Mutations in a minibinder against nucleoside triphosphate pyrophosphatase

A tyrosine marks this site on the target, nucleoside triphosphate pyrophosphatase, lying where a long strand and a helix of an 87-residue minibinder meet. Every structure and outcome here is computed from a predicted interface, not measured.

Target sequence: MSILQKLVLASGSPRRIELLQQAGIEPDRVLPAGVDETPLRAEHPRSLAKRLLSGRSHRVYSGICLVTPSGKLRQRLVETRVRFKRLPRAEIDAYVASGEWRGKAGGYAVQGLAGAFVVKLVGSYTNVVGLPLYETVALLAGEGFKVHANWQSVRP

Starting binder: NKDEYAGILLLVDFGQFTVEKDDEGDNEDIDEKYDDPKELEKEVKKILKENKGKPRLEAFKKIIKFYRKLFKKFEKNIKKEYKRRRQ

Structure prediction before any mutation:
């Protein structure tokens, strides 16, 4: 007998939905309503983008938790270290003018233009994009969610 | 008749933040405290109990708020620690 598990994602980020979909996971519902977007609004992303692009090392922290129907918790706090090359002022200004930094918690999109500036990354690339995919999949699989069911049609 | 969210997994995204780091050698072994998972589980179960008989979605919204508040505290603490190390 097959029992369908439903998944609710509590996120307002399209990038996180896209990352789950990349792994073959479609949430049954997304709860963006009442979700605080404070990190994006409390920061001045243009200033942050300029600061980070000046060749400084920085760390990206993401937190996730899986809550089961009985109230059990499976949580992960994920740290990733990122180092940018030092960029000339003209390149920083061009990146800011591109608008790619908009709506990004860190003031850049590593999967986009800013990916050309990354000298070193230690940790989870998908964490920097928006969701630590390895840890997320591991949490879901650990609770019996059939994460890999859609992967059977994968070809070489 | 049935609450469609009964028996559902909730994946909570706490959010994301960045921290600049200037110091070499102090970050490889940073012990970062986060709350005890068992204490967190107790609070989640309390929320579920307090919302018994209500749609599961109402309890989910409260759990989401709880976790995001904790993550904001963690962000404050880690940023304070890096500021202290710059001195």
């Amino acid at each position: 007998m097959s029992i369908l598990q439903k998944l609710v994602l509590a996120s307002g980020s399209p990038r996180r939905i896209e990352l789950l979909q990349q792994a073959g996971i479609e949430p049954d519902r997304v709860l963006p309503a009442g979700v605080d977007e404070t990190p994006l609004r409390a920061e001045h992303p243009r200033s942050l983008a300029k600061r980070l692009l000046s060749g400084r090392s920085h760390r990206v922290y993401s937190g996730i938790c899986l809550v089961t129907p009985s109230g059990k918790l499976r949580q992960r706090l994920v740290e990733t270290r990122v180092r940018f090359k030092r960029l000339p002022r003209a390149e920083i200004d061009a990146y800011v003018a591109s608008g790619e930094w908009r709506g990004k918690a860190g003031g850049y999109a590593v999967q986009g233009l800013a990916g050309a500036f990354v000298v070193k990354l230690v940790g989870s690339y998908t964490n920097v994009v928006g969701l630590p995919l390895y840890e997320t999949v591991a949490l879901l699989a650990g609770e019996g969610f059939k994460v890999h069911a859609n992967w059977q049609s994968v070809r070489p | 008749n049935k609450d469609e969210y009964a028996g559902i997994l909730l994946l909570v995204d706490f959010g994301q933040f960045t921290v600049e780091k200037d110091d070499e050698g102090d970050n490889e072994d940073i012990d970062e405290k986060y709350d005890d998972p068992k204490e967190l589980e107790k609070e989640v179960k309390k929320i579920l109990k307090e919302n018994k008989g209500k749609p599961r979605l109402e309890a989910f919204k409260k759990i989401i708020k709880f976790y995001r508040k904790l993550f904001k505290k963690f962000e404050k603490n880690i940023k304070k620690e890096y500021k202290r190390r710059r001195q």

Each design mutates the reference, meaning the best binder so far, initially the starting one.

1. Problem: In the binder's third helix, Arg68 hydrogen-bonds to the backbone of target Ala10. What does arginine 68 to lysine do? Solution: Predicted affinity holds about level, and the reference stays. Lysine packs against target Ala33 instead, perhaps trading one modest contact for another.

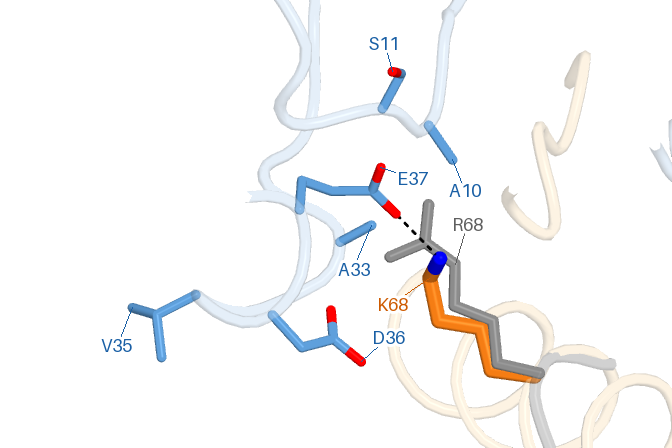
Arginine 68 (gray) to lysine (orange), with target residues including Ala10 and Ala33 in blue. Here and below, any dashes link polar atoms that lie close in one sampled model; the description keeps to bonds found in a majority of the models.

2. Problem: Binder Glu4, in the opening loop, grazes target Lys6. How does glutamate 4 to tyrosine fare? Solution: It is disfavored by the calculation and dropped. Tyrosine only brushes target Arg29. Such faint contacts explain little, though losing a negative charge near basic residues may matter.

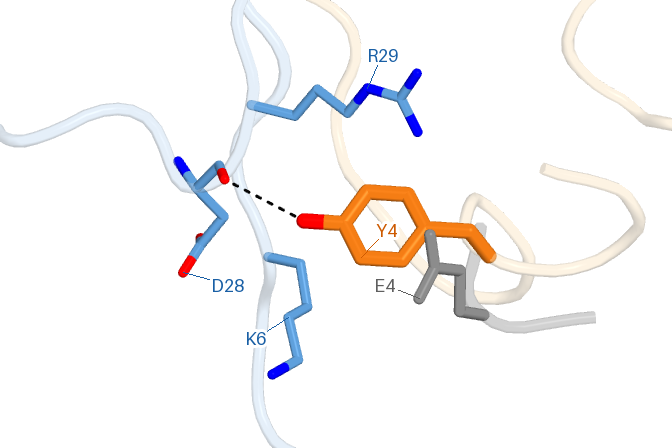
Glutamate 4 to tyrosine, near target Lys6, Asp28 and Arg29.

3. Problem: On the binder's strand, Phe14 pairs its backbone with target Gly63 and rests against Cys65. What follows from phenylalanine 14 to methionine? Solution: The modelled interface improves, making this the reference. Methionine keeps the pairing and packs along target Gly63, Ile64 and Cys65. A flexible chain probably follows this surface more closely than a rigid ring.

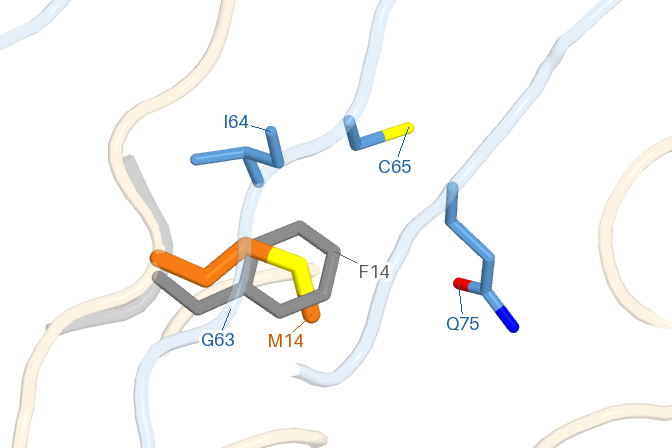
Phenylalanine 14 to methionine, beside target Gly63, Ile64 and Cys65.

4. Problem: Gln16 of the binder's strand touches target Val60 and hydrogen-bonds to Ser62 and Asn127. What about glutamine 16 to threonine? Solution: The predicted effect is about neutral, so glutamine remains. Threonine retains a bond to target Ser62 and adds one to Arg16, which may offset its shorter reach.

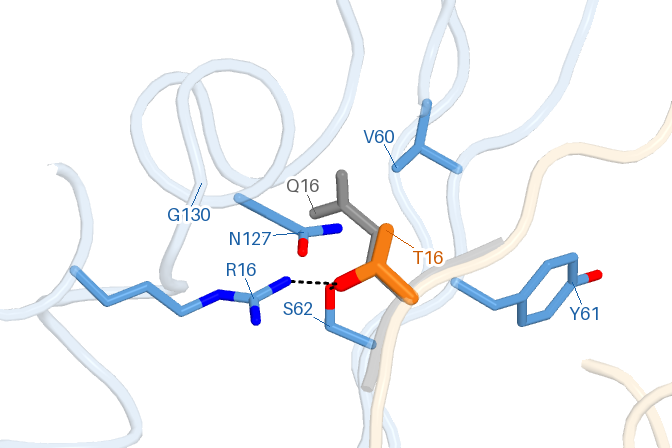
Glutamine 16 to threonine, among target Arg16, Val60, Ser62 and Asn127.

5. Problem: Binder Asp13, also on the strand, pairs with the backbone of target Ala10, hydrogen-bonds to Ser11 and forms a salt bridge with Arg16. What comes of aspartate 13 to glutamine? Solution: Predicted affinity falls sharply, and the reference stands. The variant cannot be placed reliably, so its contacts are unknown. Losing the charge that pairs with target Arg16 is a plausible cause.

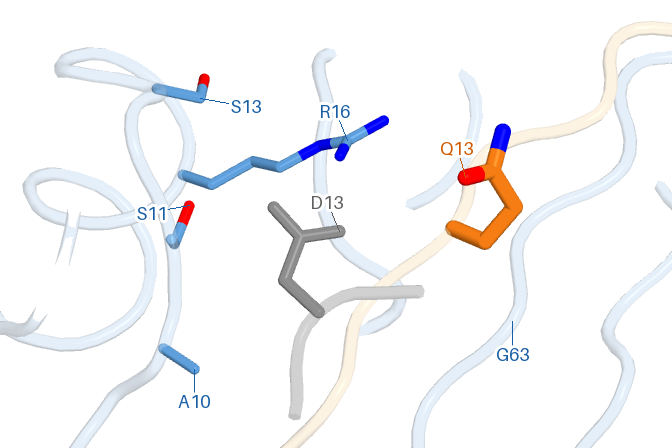
Aspartate 13 to glutamine, with the variant laid onto the reference pose near target Ala10, Ser11 and Arg16.

6. Problem: Gly7, in the binder's opening loop, lightly meets target Pro69. How does glycine 7 to valine compare? Solution: It is inferior by the score and set aside. Valine contacts target Ile3 and bonds to the backbone of Lys6, while binder Ile8 and Arg56 lose packing against target Lys6 and Pro69, respectively. The loop may need glycine's conformational freedom.

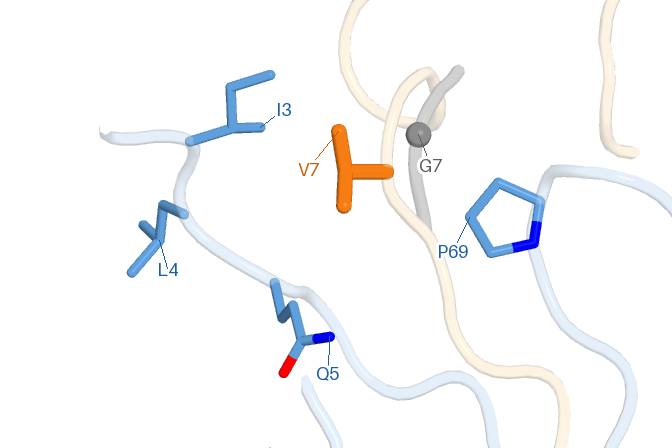
Glycine 7 to valine, near target Ile3, Gln5 and Pro69.

7. Problem: From the third helix, binder Arg56 leans on target Pro69 and hydrogen-bonds to its backbone. What does arginine 56 to methionine change? Solution: Little in predicted affinity, and the reference is retained. Methionine finds no lasting target contact. The arginine's bond may be dispensable, or offset by new bonds from binder Gly7 and Asn27.

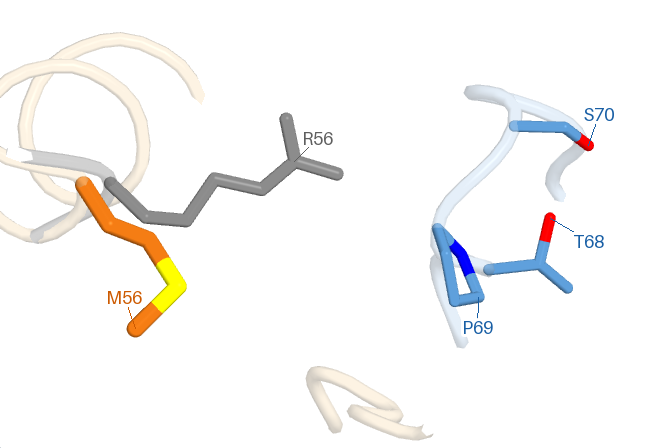
Arginine 56 to methionine, beside target Thr68, Pro69 and Ser70.

8. Problem: Gly15, midway along the binder's strand, shares a backbone hydrogen bond with target Gly63. What happens with glycine 15 to histidine? Solution: The modelled interface deteriorates greatly, so glycine stays. Histidine merely skims target Arg16, Tyr61 and Ser62. The Gly63 bond disappears, as does the pairing of binder Asp13 with target Ala10, suggesting that the ring pushes the strand away.

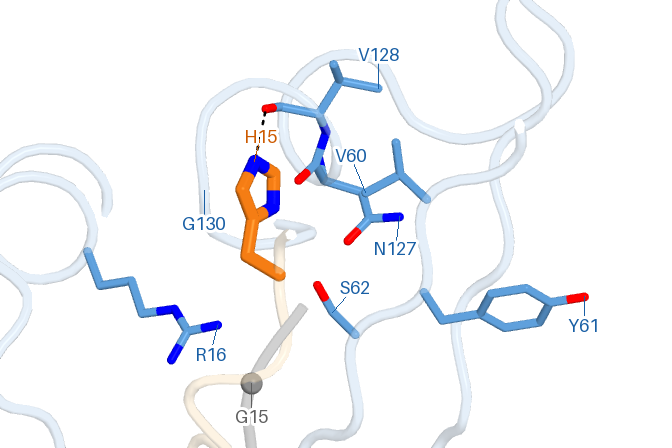
Glycine 15 to histidine, with the old binder laid onto the new pose near target Arg16, Tyr61 and Ser62.

9. Problem: Binder Lys21, just past the strand, pairs with the backbone of target Ser57, while binder Asp31, in the first helix, has no stable target partner. What of lysine 21 to threonine with aspartate 31 to isoleucine? Solution: Predicted affinity rises, and both enter the reference. Threonine keeps the pairing and touches target Arg59, isoleucine meets target Leu77, and binder Asp23 gains a salt bridge to Arg59. Added nonpolar packing may help, but neither mutation can be credited alone.

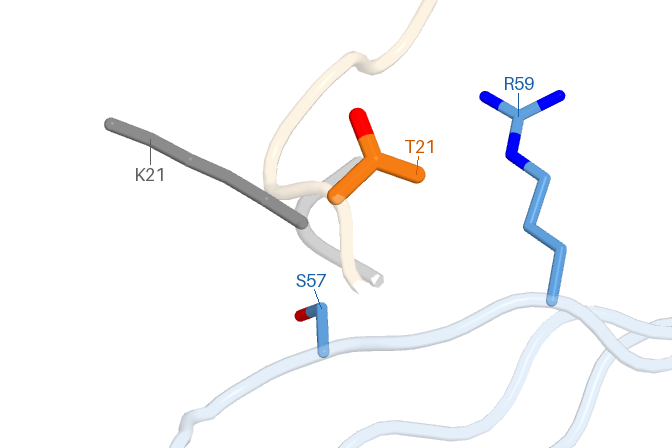
Lysine 21 to threonine, beside target Ser57 and Arg59.

10. Problem: Phe74, in the binder's third helix, lies against target Tyr61 and Leu77. How does phenylalanine 74 to tryptophan rank? Solution: It roughly ties by the score and is not adopted. Tryptophan keeps target Leu77 but exchanges Tyr61 for Gln75, so the larger ring seems mainly to redistribute packing.

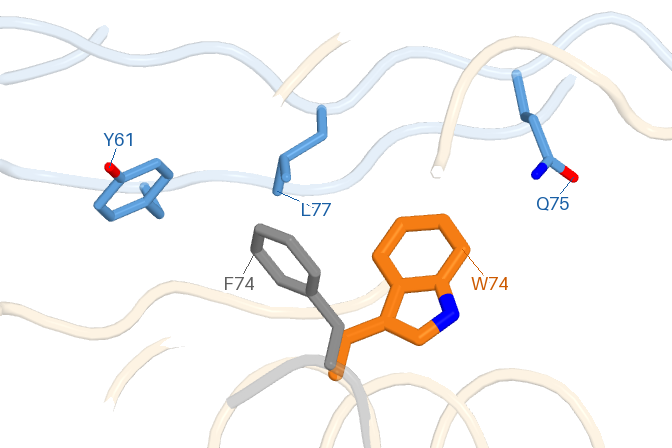
Phenylalanine 74 to tryptophan, among target Tyr61, Gln75 and Leu77.

11. Problem: Val19 of the binder's strand bonds to the backbone of target Arg59 and touches Tyr61. What results from valine 19 to proline? Solution: The predicted effect is strongly negative, and valine is kept. Proline still touches target Tyr61, but the backbone bonds to Arg59 and Ser57 vanish, along with the salt bridge from binder Glu20 to target Arg51. Proline lacks an amide hydrogen and probably unzips this end of the strand.

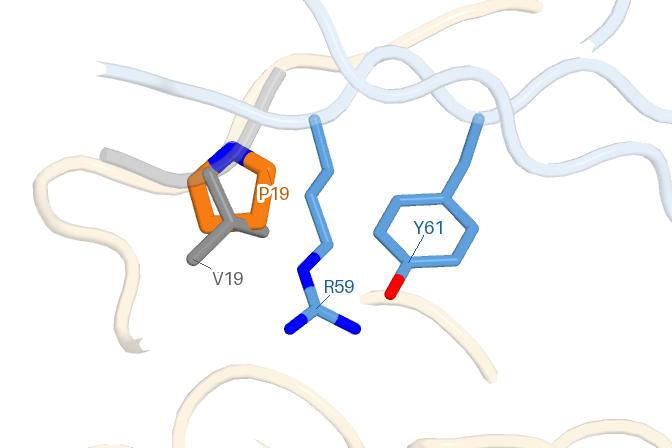
Valine 19 to proline, beside target Arg59 and Tyr61.

12. Problem: Binder Tyr67, in the third helix, packs against target Cys65 and Leu73. Where does tyrosine 67 to serine lead? Solution: The calculation favors it, and it becomes the reference. Serine scarcely reaches target Cys65, but binder Val12 and Leu40 now pack there, and Val12 also meets target Ala10. Removing the ring may let these neighbors settle closer.

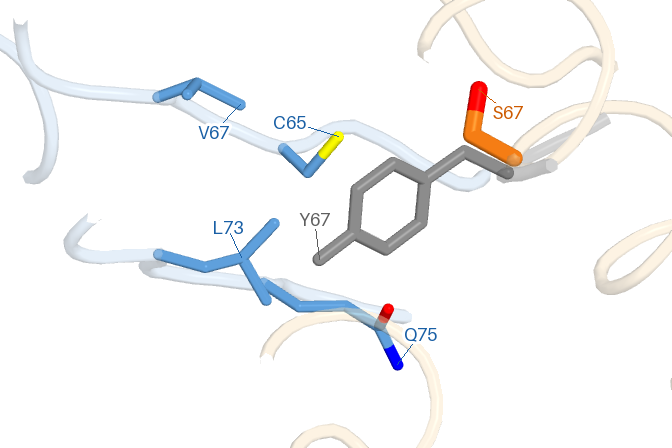
Tyrosine 67 to serine, near target Cys65, Val67 and Leu73.

13. Problem: Binder Ile8, in the opening loop, touches target Lys6, Leu7 and Val8. Binder Leu9 begins the strand, pairing with target Lys6 and Val8 and contacting Gln5, Leu66, Thr68 and Phe145. What do isoleucine 8 to aspartate and leucine 9 to phenylalanine do together? Solution: Predicted affinity hardly moves, and neither is carried forward. Aspartate retains only target Val8, while phenylalanine adds Leu7, Pro69 and Glu143. A loss and a gain may cancel, though neither is tested separately.

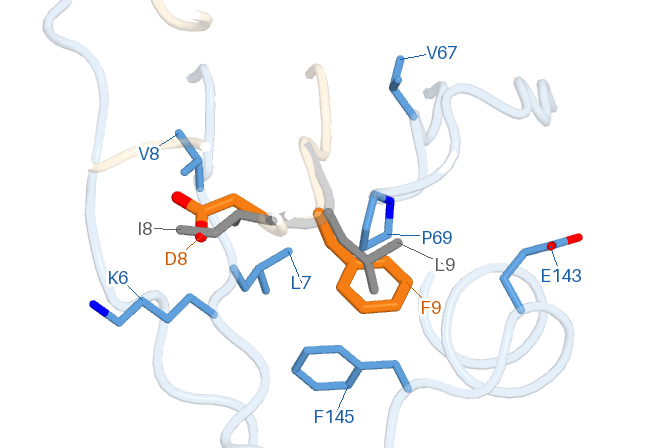
Isoleucine 8 to aspartate and leucine 9 to phenylalanine, near target Leu7, Val8, Pro69 and Phe145.

14. Problem: Binder Val19 still pairs with target Arg59 and rests on Tyr61. What about valine 19 to methionine? Solution: The calculation has no clear preference, leaving the reference unchanged. Methionine preserves both interactions, suggesting that backbone pairing matters more here than exact side-chain shape.

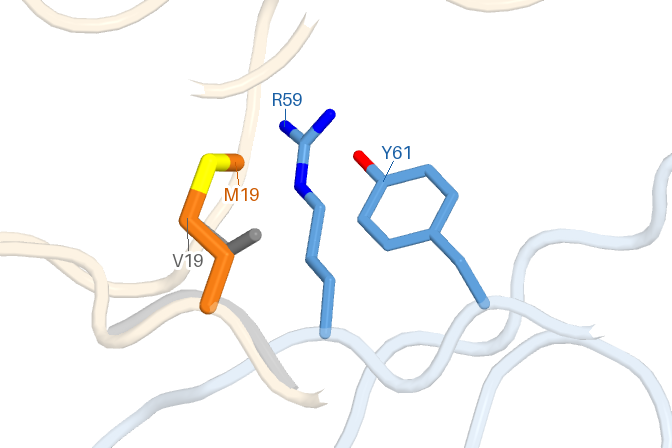
Valine 19 to methionine, beside target Arg59 and Tyr61.

15. Problem: Binder Gly7 grazes target Pro69, and binder Gly15 pairs with target Gly63. How do glycine 7 to methionine and glycine 15 to leucine fare together? Solution: Predicted affinity falls, and both are dropped. Methionine touches target Ile3 and pairs with Lys6, while leucine gives up Gly63 for target Glu37 and Thr38. Binder Glu4 and Tyr5 lose contacts with target Arg29. Added bulk may disturb either position, as the single mutations suggest.

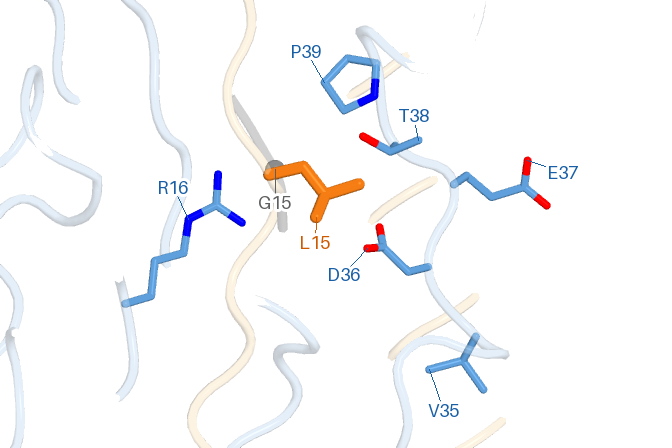
Glycine 15 to leucine, near target Arg16, Glu37 and Thr38.

16. Problem: Binder Arg56 hydrogen-bonds to the backbone of target Pro69. What is the effect of arginine 56 to leucine? Solution: The modelled interface is about as good as before, and arginine stays. Leucine makes no persistent target contact, and other contacts shift both ways. As with methionine, this position appears to contribute little.

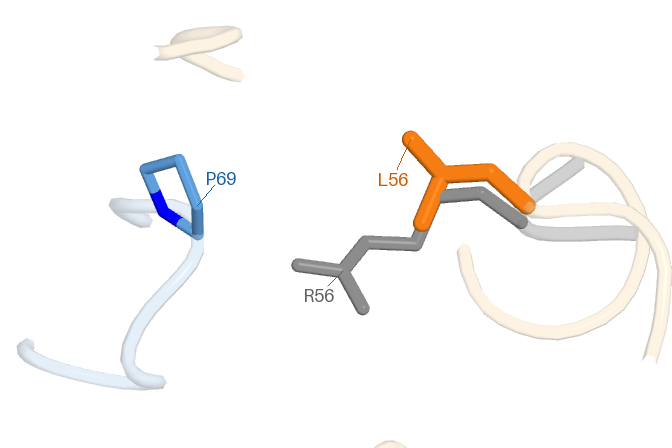
Arginine 56 to leucine, beside target Pro69.

The best binder overall is design 12, far superior to the start by the score, with a confidently predicted interface. It carries phenylalanine 14 to methionine, lysine 21 to threonine, aspartate 31 to isoleucine and tyrosine 67 to serine.

Final binder: NKDEYAGILLLVDMGQFTVETDDEGDNEDIIEKYDDPKELEKEVKKILKENKGKPRLEAFKKIIKFSRKLFKKFEKNIKKEYKRRRQ

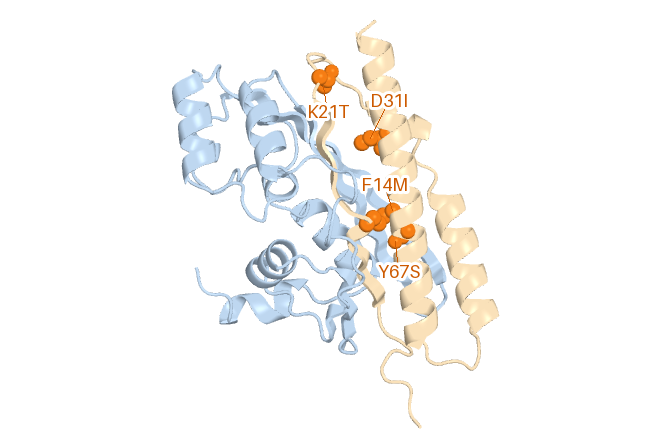
The final complex, with the target pale blue, the binder pale orange and the mutated side chains as orange spheres.

The predictions favor a binder whose backbone, from positions 9 to 21, pairs with the target along Lys6 to Ala10 and Ser57 to Val67. On that stretch they favor aspartate at 13 facing target Arg16, flexible methionine at 14, glycine at 15, and a residue at 19 that preserves pairing, such as valine or methionine.

Around the strand, they favor small serine at binder position 67, and threonine 21 with isoleucine 31 as a pair. In the model, binder Phe17, Phe71, Phe74 and Ile78 cover the patch around target Tyr61 and Leu77. Binder positions 16, 56, 68 and 74 tolerate the substitutions tried. The predictions disfavor bulk at 7 or 15, tyrosine at 4, neutral glutamine at 13 and proline at 19.